A phenylalanine on a β-strand of the target, an ACT domain-containing protein from Salinisphaera, lay in the midst of this binding site. The site spanned that strand and a helix bearing leucines and an arginine. The binder was a nanobody (VHH). All structures and outcomes here were computed, and no affinity was measured.

Target sequence: MPMNDSPLHTINCRMQPEPAALERVLQVVRKRGFAIERFGAEHEAGQLRIRLSCSGRRCPHMLRAQLNKLCGMESVCLTPSVATASNERLPGALQVQPAV

Starting nanobody: QVQLQESGGGLVQAGGSLRLSCAASGNIPLIIGMGWYRQAPGKERELVASIFFLGDTRYADSVKGRFTISRDNAKNTVYLQMNSLKPEDTAVYYCAANGWNPSTPVYYSWDNFDYWGQGTQVTVSS

Predicted starting complex, target first:
Amino acid sequence: MPMNDSPLHTINCRMQPEPAALERVLQVVRKRGFAIERFGAEHEAGQLRIRLSCSGRRCPHMLRAQLNKLCGMESVCLTPSVATASNERLPGALQVQPAV
Amino acid sequence: QVQLQESGGGLVQAGGSLRLSCAASGNIPLIIGMGWYRQAPGKERELVASIFFLGDTRYADSVKGRFTISRDNAKNTVYLQMNSLKPEDTAVYYCAANGWNPSTPVYYSWDNFDYWGQGTQVTVSS
């Protein structure tokens, strides 16, 4: 049920669990002009792991570069966008599902 | 665990206004998204409006221009200002929220929520 036709991007972050780490990741995504559609986050094996889907027509490699500058960031992986409303969920360690 | 308490519902004449409030309480470090759903008799529950803790908002097409969602992060409270009310706005309105405690996994979507209030009746007479 996306409300726009901008490309959808999936970003996977693994980072040290710094104070307010999730909030800072989300703020960078917003500041760079991307709309946050969904995300999941969890602590596993001493890391904060975040999988987020965001939409926007700006260059996502610039977003990845900014995320890599965050304190405690260990890796940022960008997956090519999926552009349709029939959206496929990308495979990954973190499952993103609606609450039931 | 988050508990949600709605207030502000009632009976109003068509063309009138109501303001709904919903306070979130509980031992949750971050309330990520908050929103309002409504359900009229015999109909499916529908999203009315949602608001992200960083300020982004989304609205159903049927209420754009008439309803405004806002939130006070310090109070973990969401508001729905409903203007120019129509009989078709009659429904039970439900507050909804997502919360994150870092000790547990979280999932967020702008149109799906983990916690729900009990609902407040809004009735718009013609």

Numbering runs sequentially along each chain rather than following an antibody scheme. Each step made substitutions in the baseline, the best nanobody up to that point, and was compared with it.

## Step 1: positions 56, 58 and 100

This step changed D to W at position 56 and R to K at 58 in CDR2, and W to K at 100 in CDR3. D56 and R58 had formed salt bridges with target R30 and E37, respectively, while W100 lay against target L22, H43 and L48. Predicted affinity was far lower, and the variant could not be placed reliably. Removing an acid from R30 and putting a charge beside leucines were both plausible causes.

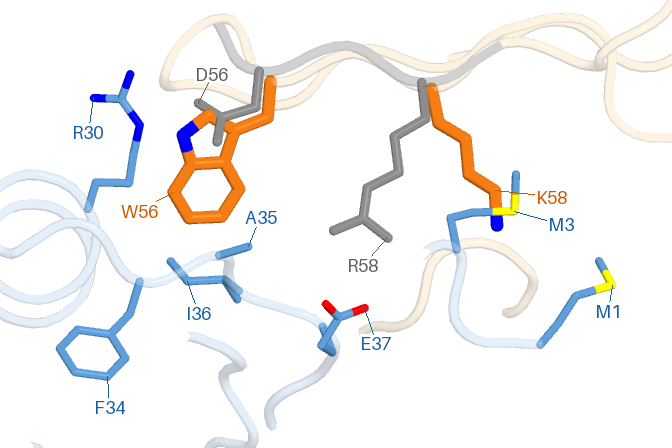
D to W at 56 and R to K at 58, laid onto the earlier pose near target R30 and E37, with old side chains gray, new ones orange and target residues blue. These views use one predicted model apiece and draw its polar contacts as dashes; the description keeps to bonds found in a majority of the models.

## Step 2: position 109

The substitution was S to H at position 109 in CDR3, where serine had only grazed target E37 and R38. Predicted affinity was essentially unchanged. Histidine rested against R38 to no evident benefit, and the baseline kept serine.

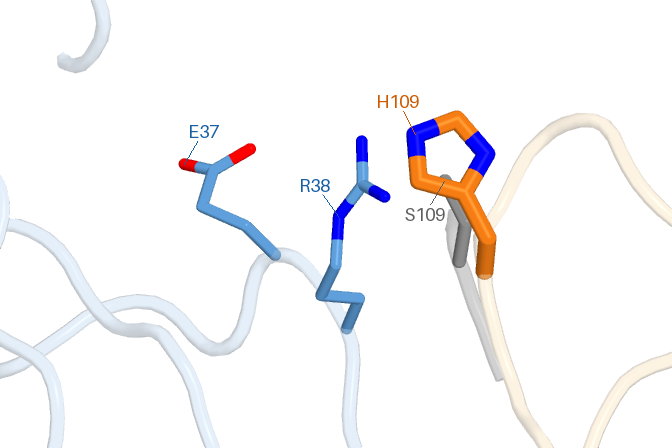
S to H at 109, with target E37 and R38.

## Step 3: positions 107, 108 and 114

CDR3 received Y to S at position 107, Y to D at 108 and D to M at 114. Y107 had brushed target R38 to G40, V96 and P98. Y108 had packed against target F39 and shared a backbone hydrogen bond with it, while D114 had no stable contact. The combination was expected to reduce affinity sharply, and no dependable pose emerged. Losing the ring beside F39 may have contributed, but the effects could not be separated.

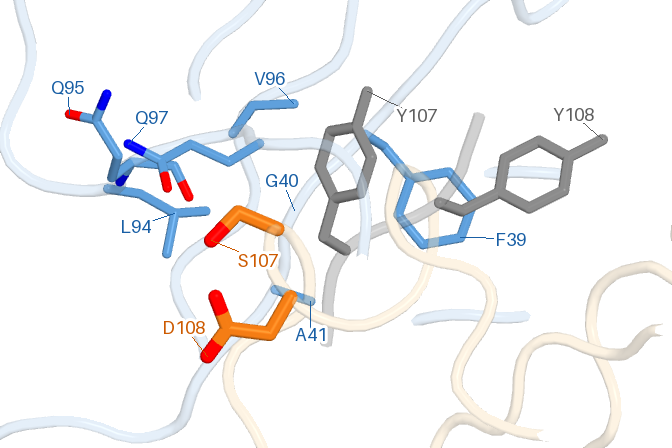
Y to S at 107 and Y to D at 108, laid onto the earlier pose near target F39, G40 and V96.

## Step 4: position 107

Here the change was Y to L at position 107, whose tyrosine had only skimmed the target's strand and C-terminal region. Predicted affinity was higher, and this variant became the baseline. Leucine settled against target V96, suggesting that it fitted this nonpolar neighbor better in that design.

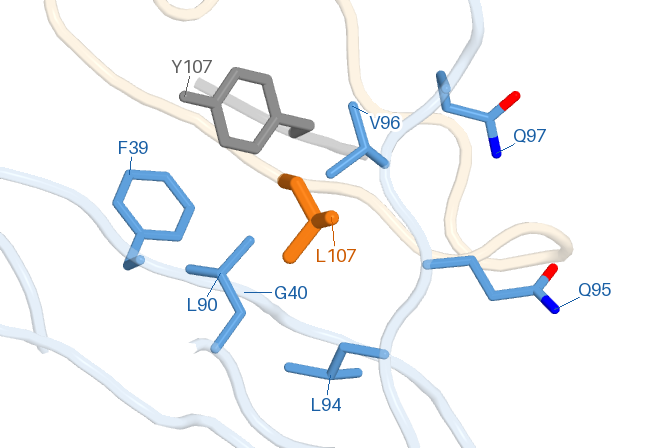
Y to L at 107, with target F39, G40 and V96.

## Step 5: position 110

Next came W to K at position 110 in CDR3. The tryptophan had hydrogen-bonded to target E37 in the starting design, though it made only glancing contact in the baseline. Predicted affinity fell steeply, and the binding pose became uncertain. Lysine might have seemed a natural partner for glutamate, but the large ring perhaps supported the loop's shape in a way a flexible chain could not.

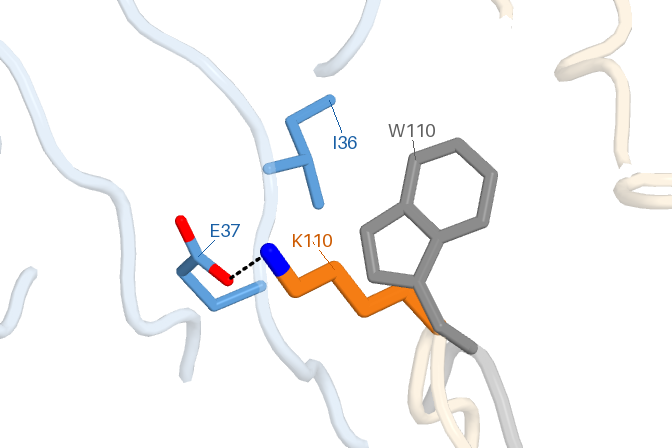
W to K at 110, with target I36 and E37.

## Step 6: position 53

In CDR2, F to I at position 53 replaced a ring lying against E23 and L26 on the target helix. This was expected to reduce affinity. Isoleucine held no lasting contact, probably because it was too short to reach the helix.

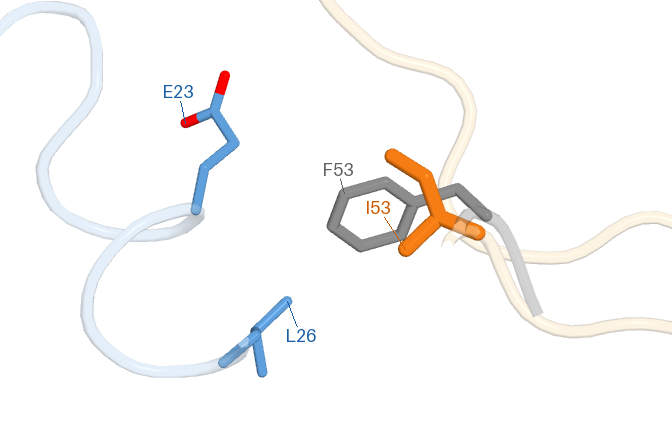
F to I at 53, with target E23 and L26.

## Step 7: position 114

The substitution D to V at position 114 altered a CDR3 residue with no persistent target contact. Predicted affinity was much lower. Valine had no such contact either, so the interface did not explain the loss. The aspartate may have helped to organize the loop.

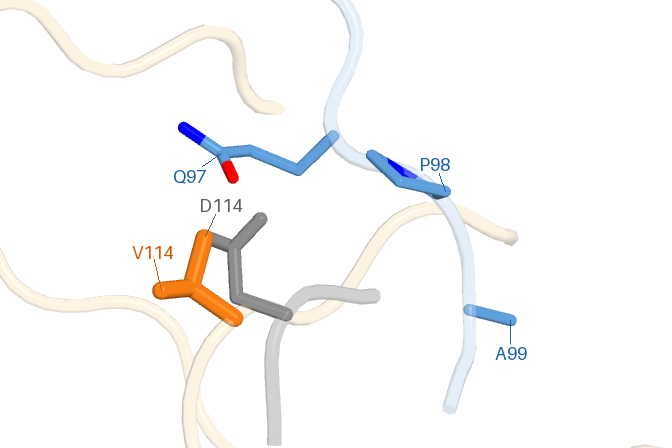
D to V at 114, with target Q97, P98 and A99.

## Step 8: position 32

CDR1 received I to F at position 32, where isoleucine had touched target F39. The variant had lower predicted affinity. Phenylalanine kept that contact and also reached target L22 and L26, so the added bulk may have crowded an already well-filled patch.

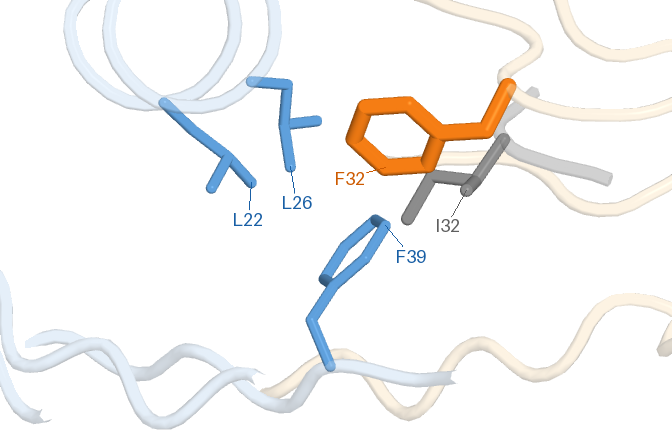
I to F at 32, with target L22, L26 and F39.

## Step 9: positions 56, 107 and 114

This step combined D to W at position 56, L to Y at 107 and D to Y at 114. D56 had paired with target R30, L107 had touched target V96, and D114 had no regular partner. Predicted affinity dropped heavily, with no trustworthy pose. The variant gave up a salt bridge, reversed step 4 and removed the aspartate examined in step 7, any of which could have mattered.

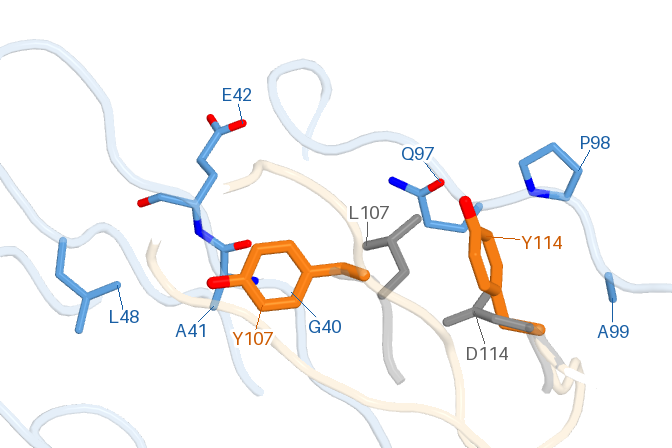
L to Y at 107 and D to Y at 114, laid onto the earlier pose near target G40, A41 and P98.

## Step 10: position 108

The change was Y to W at position 108, whose tyrosine met target F39 through both side chain and backbone. It was expected to enhance affinity and was carried into the baseline. Tryptophan preserved those interactions and extended over target I36 and R38, while binder F52 gained contact with target R30. The broader ring probably covered the strand more fully.

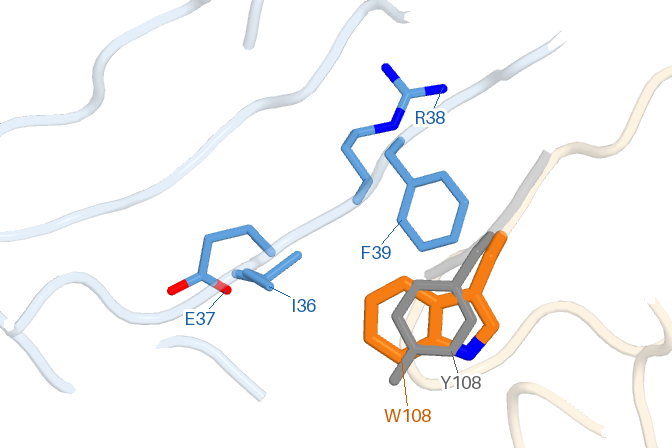
Y to W at 108, with target I36, R38 and F39.

## Step 11: position 106

In CDR3, V to F at position 106 replaced a residue that sat against target A41 and shared a backbone hydrogen bond with it. Predicted affinity was lower. The bond survived, but the ring lay against target F39 instead, and binder F52 lost contact with target R30. In this setting the larger residue may have disturbed nearby packing.

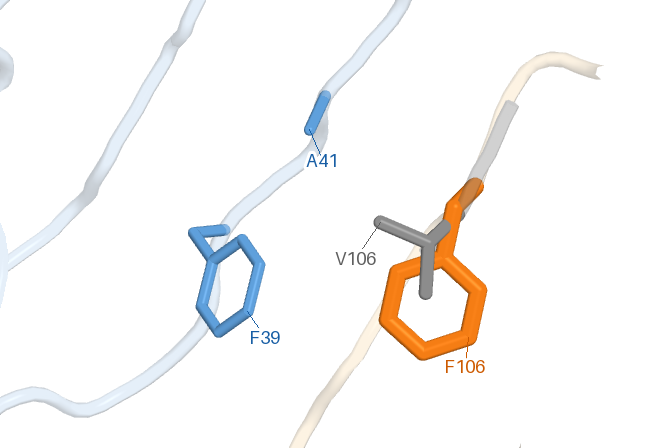
V to F at 106, with target F39 and A41.

## Step 12: positions 52, 53 and 54

CDR2 received F to Y at position 52, F to Y at 53 and L to F at 54. F52 had touched target R30, I36 and F39, and F53 target E23 and L26. L54 had lain against target L26, Q27 and R30, with a backbone hydrogen bond to R30. Together these were expected to reduce affinity greatly. F54 kept leucine's contacts, but Y52 retained only I36 and Y53 had no firm contact. The added hydroxyls may have suited this closely packed surface poorly.

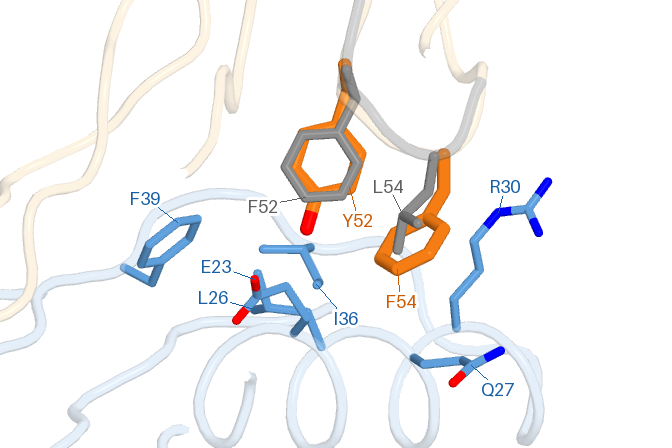
L to F at 54 and F to Y at 52, with target L26, Q27, R30, I36 and F39.

## Step 13: positions 58, 105 and 108

The substitutions were R to K at position 58, P to S at 105 and W to Y at 108. R58 had bridged to target E37, P105 had rested on target E42, and W108 had covered target I36, R38 and F39. Predicted affinity was far lower. S105 still touched E42, but K58 lost the salt bridge and Y108 kept only F39. Lysine's shorter reach and the reversal of step 10 were both likely contributors.

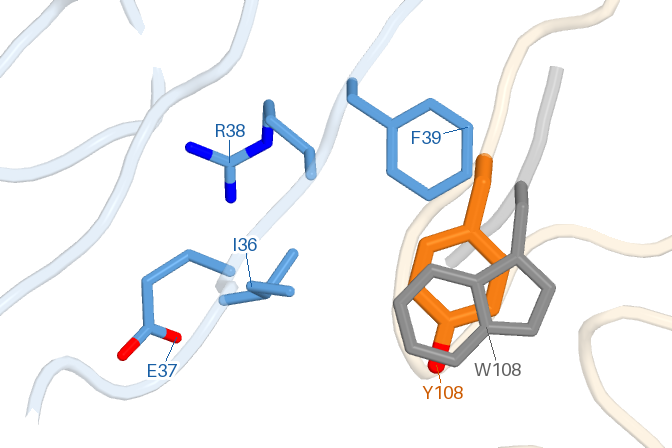
W to Y at 108, with target I36, R38 and F39.

## Step 14: position 52

This time F to Y at position 52 was made alone, at the ring touching target R30, I36 and F39. Predicted affinity declined, though less than in step 12. Tyrosine again held only I36, and binder L54 lost contact with target L26. There was probably little room for a hydroxyl between helix and strand.

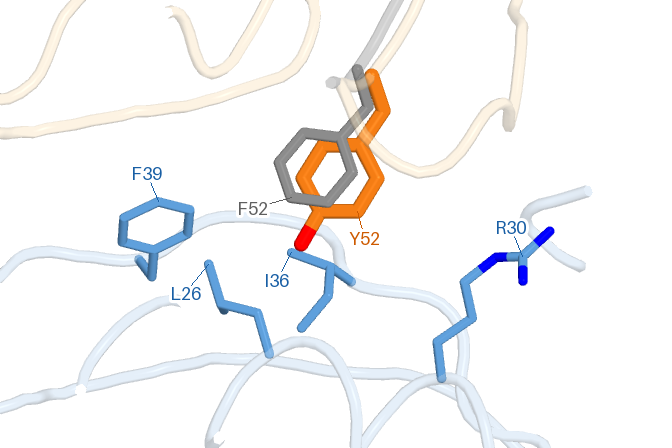
F to Y at 52, with target L26, R30, I36 and F39.

## Step 15: positions 54, 59 and 102

This step made L to N at position 54 and Y to D at 59 in CDR2, and P to F at 102 in CDR3. L54 had lain along target L26, Q27 and R30, Y59 had grazed target M1, and P102 had touched target H43 and hydrogen-bonded to it through the backbone. The set was expected to reduce affinity substantially.

F102 kept the H43 interactions, D59 had no stable contact, and N54 touched only R30, without the former hydrogen bond. Binder L30 lost target E23, and binder F52 traded target R30 for L26. A polar residue at 54 may have loosened the fit along the helix, although it was not tested alone.

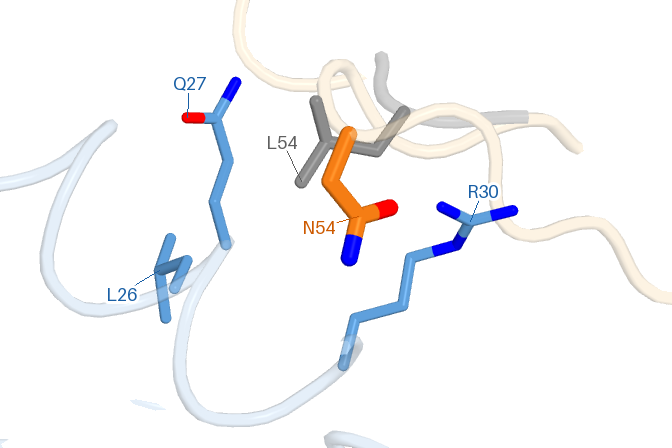
L to N at 54, with target L26, Q27 and R30.

## Step 16: positions 100, 106 and 107

CDR3 received W to Y at position 100, V to F at 106 and L to Y at 107. W100 had touched target L22, H43 and L48, and V106 had packed and hydrogen-bonded with target A41. By now L107 only brushed target F39 and G40. Predicted affinity was higher, making this the new baseline.

Y100 kept only L22, F106 met F39 while retaining the A41 backbone bond, and Y107 reached target P91. F106 had been unfavorable alone, and leucine had earlier outperformed tyrosine at 107, so these residues apparently depended on their surroundings. The smaller ring at 100 may have made room for F106, but no single substitution could be credited.

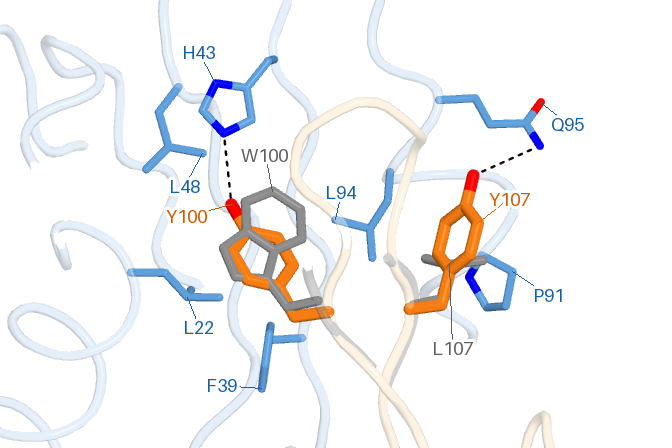
W to Y at 100 and L to Y at 107, with target L22, F39, H43, L48 and P91.

## Step 17: position 50

The substitution S to H at position 50 involved a CDR2 residue with no sustained target contact. Predicted affinity stayed about level, and the baseline was kept. Histidine found no partner either, although binder S109 gained contact with target R38.

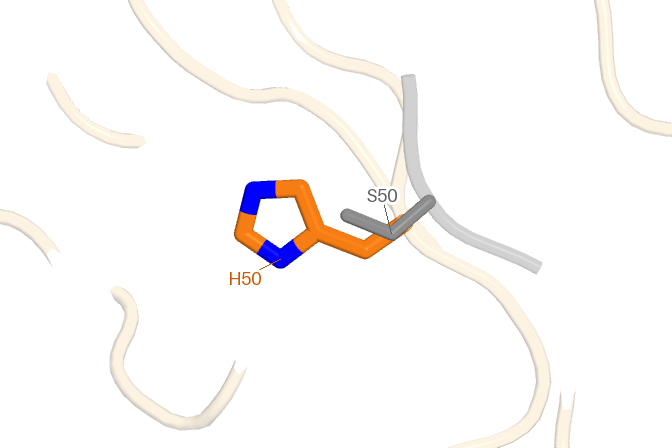
S to H at 50, with no target residue close enough to be drawn.

## Step 18: position 99

In CDR3, G to A at position 99 added a methyl group to a residue with no consistent target contact. Predicted affinity was about the same, so glycine stayed. Alanine also remained clear of the target, and the loop seemed to tolerate it.

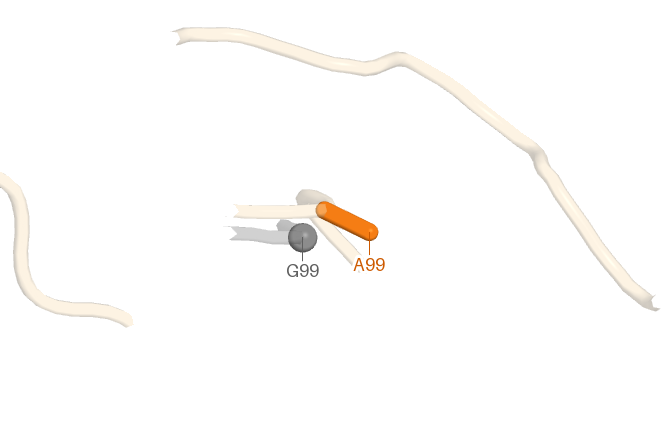
G to A at 99, with no target residue close enough to be drawn.

## The resulting design

The best design came from step 16, with a confidently modelled interface and far higher predicted affinity than the start. It carried W to Y at position 100, V to F at 106 and Y to W at 108, while position 107 had returned to tyrosine.

Final nanobody: QVQLQESGGGLVQAGGSLRLSCAASGNIPLIIGMGWYRQAPGKERELVASIFFLGDTRYADSVKGRFTISRDNAKNTVYLQMNSLKPEDTAVYYCAANGYNPSTPFYWSWDNFDYWGQGTQVTVSS

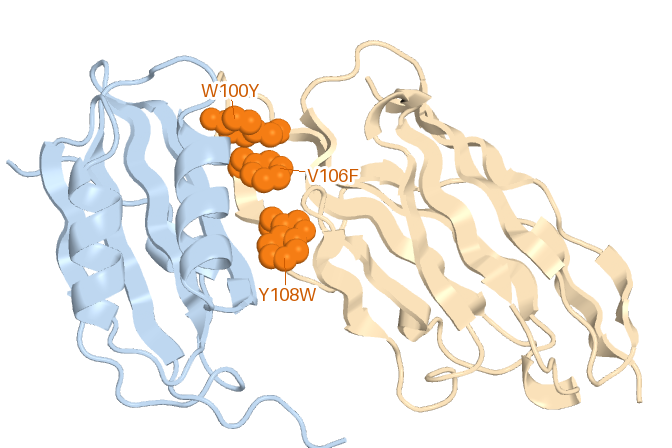
The final complex, with the target pale blue, the binder pale orange and side chains that differ from the start as orange spheres.

## What the target wanted

Along the target strand, the predictions favored a CDR3 with backbone hydrogen bonds from positions 106 and 108 to A41 and F39. They preferred tryptophan at 108, covering target I36, R38 and F39, and tryptophan over lysine at 110, beside target E37. Binder Y100, F106 and Y107 were favored as a set.

Toward the target helix and F39, they favored closely fitted nonpolar residues: I32, F52 and F53 in the binder, with L54 also retained. Binder D56 and R58 supplied salt bridges to target R30 and E37, though neither they nor L54 were varied alone.

The predictions argued against extra bulk at 32, a hydroxyl at 52, a shorter side chain at 53 and F106 on its own. They also favored keeping D114 despite its lack of steady target contact, since every variant that replaced it had much lower predicted affinity.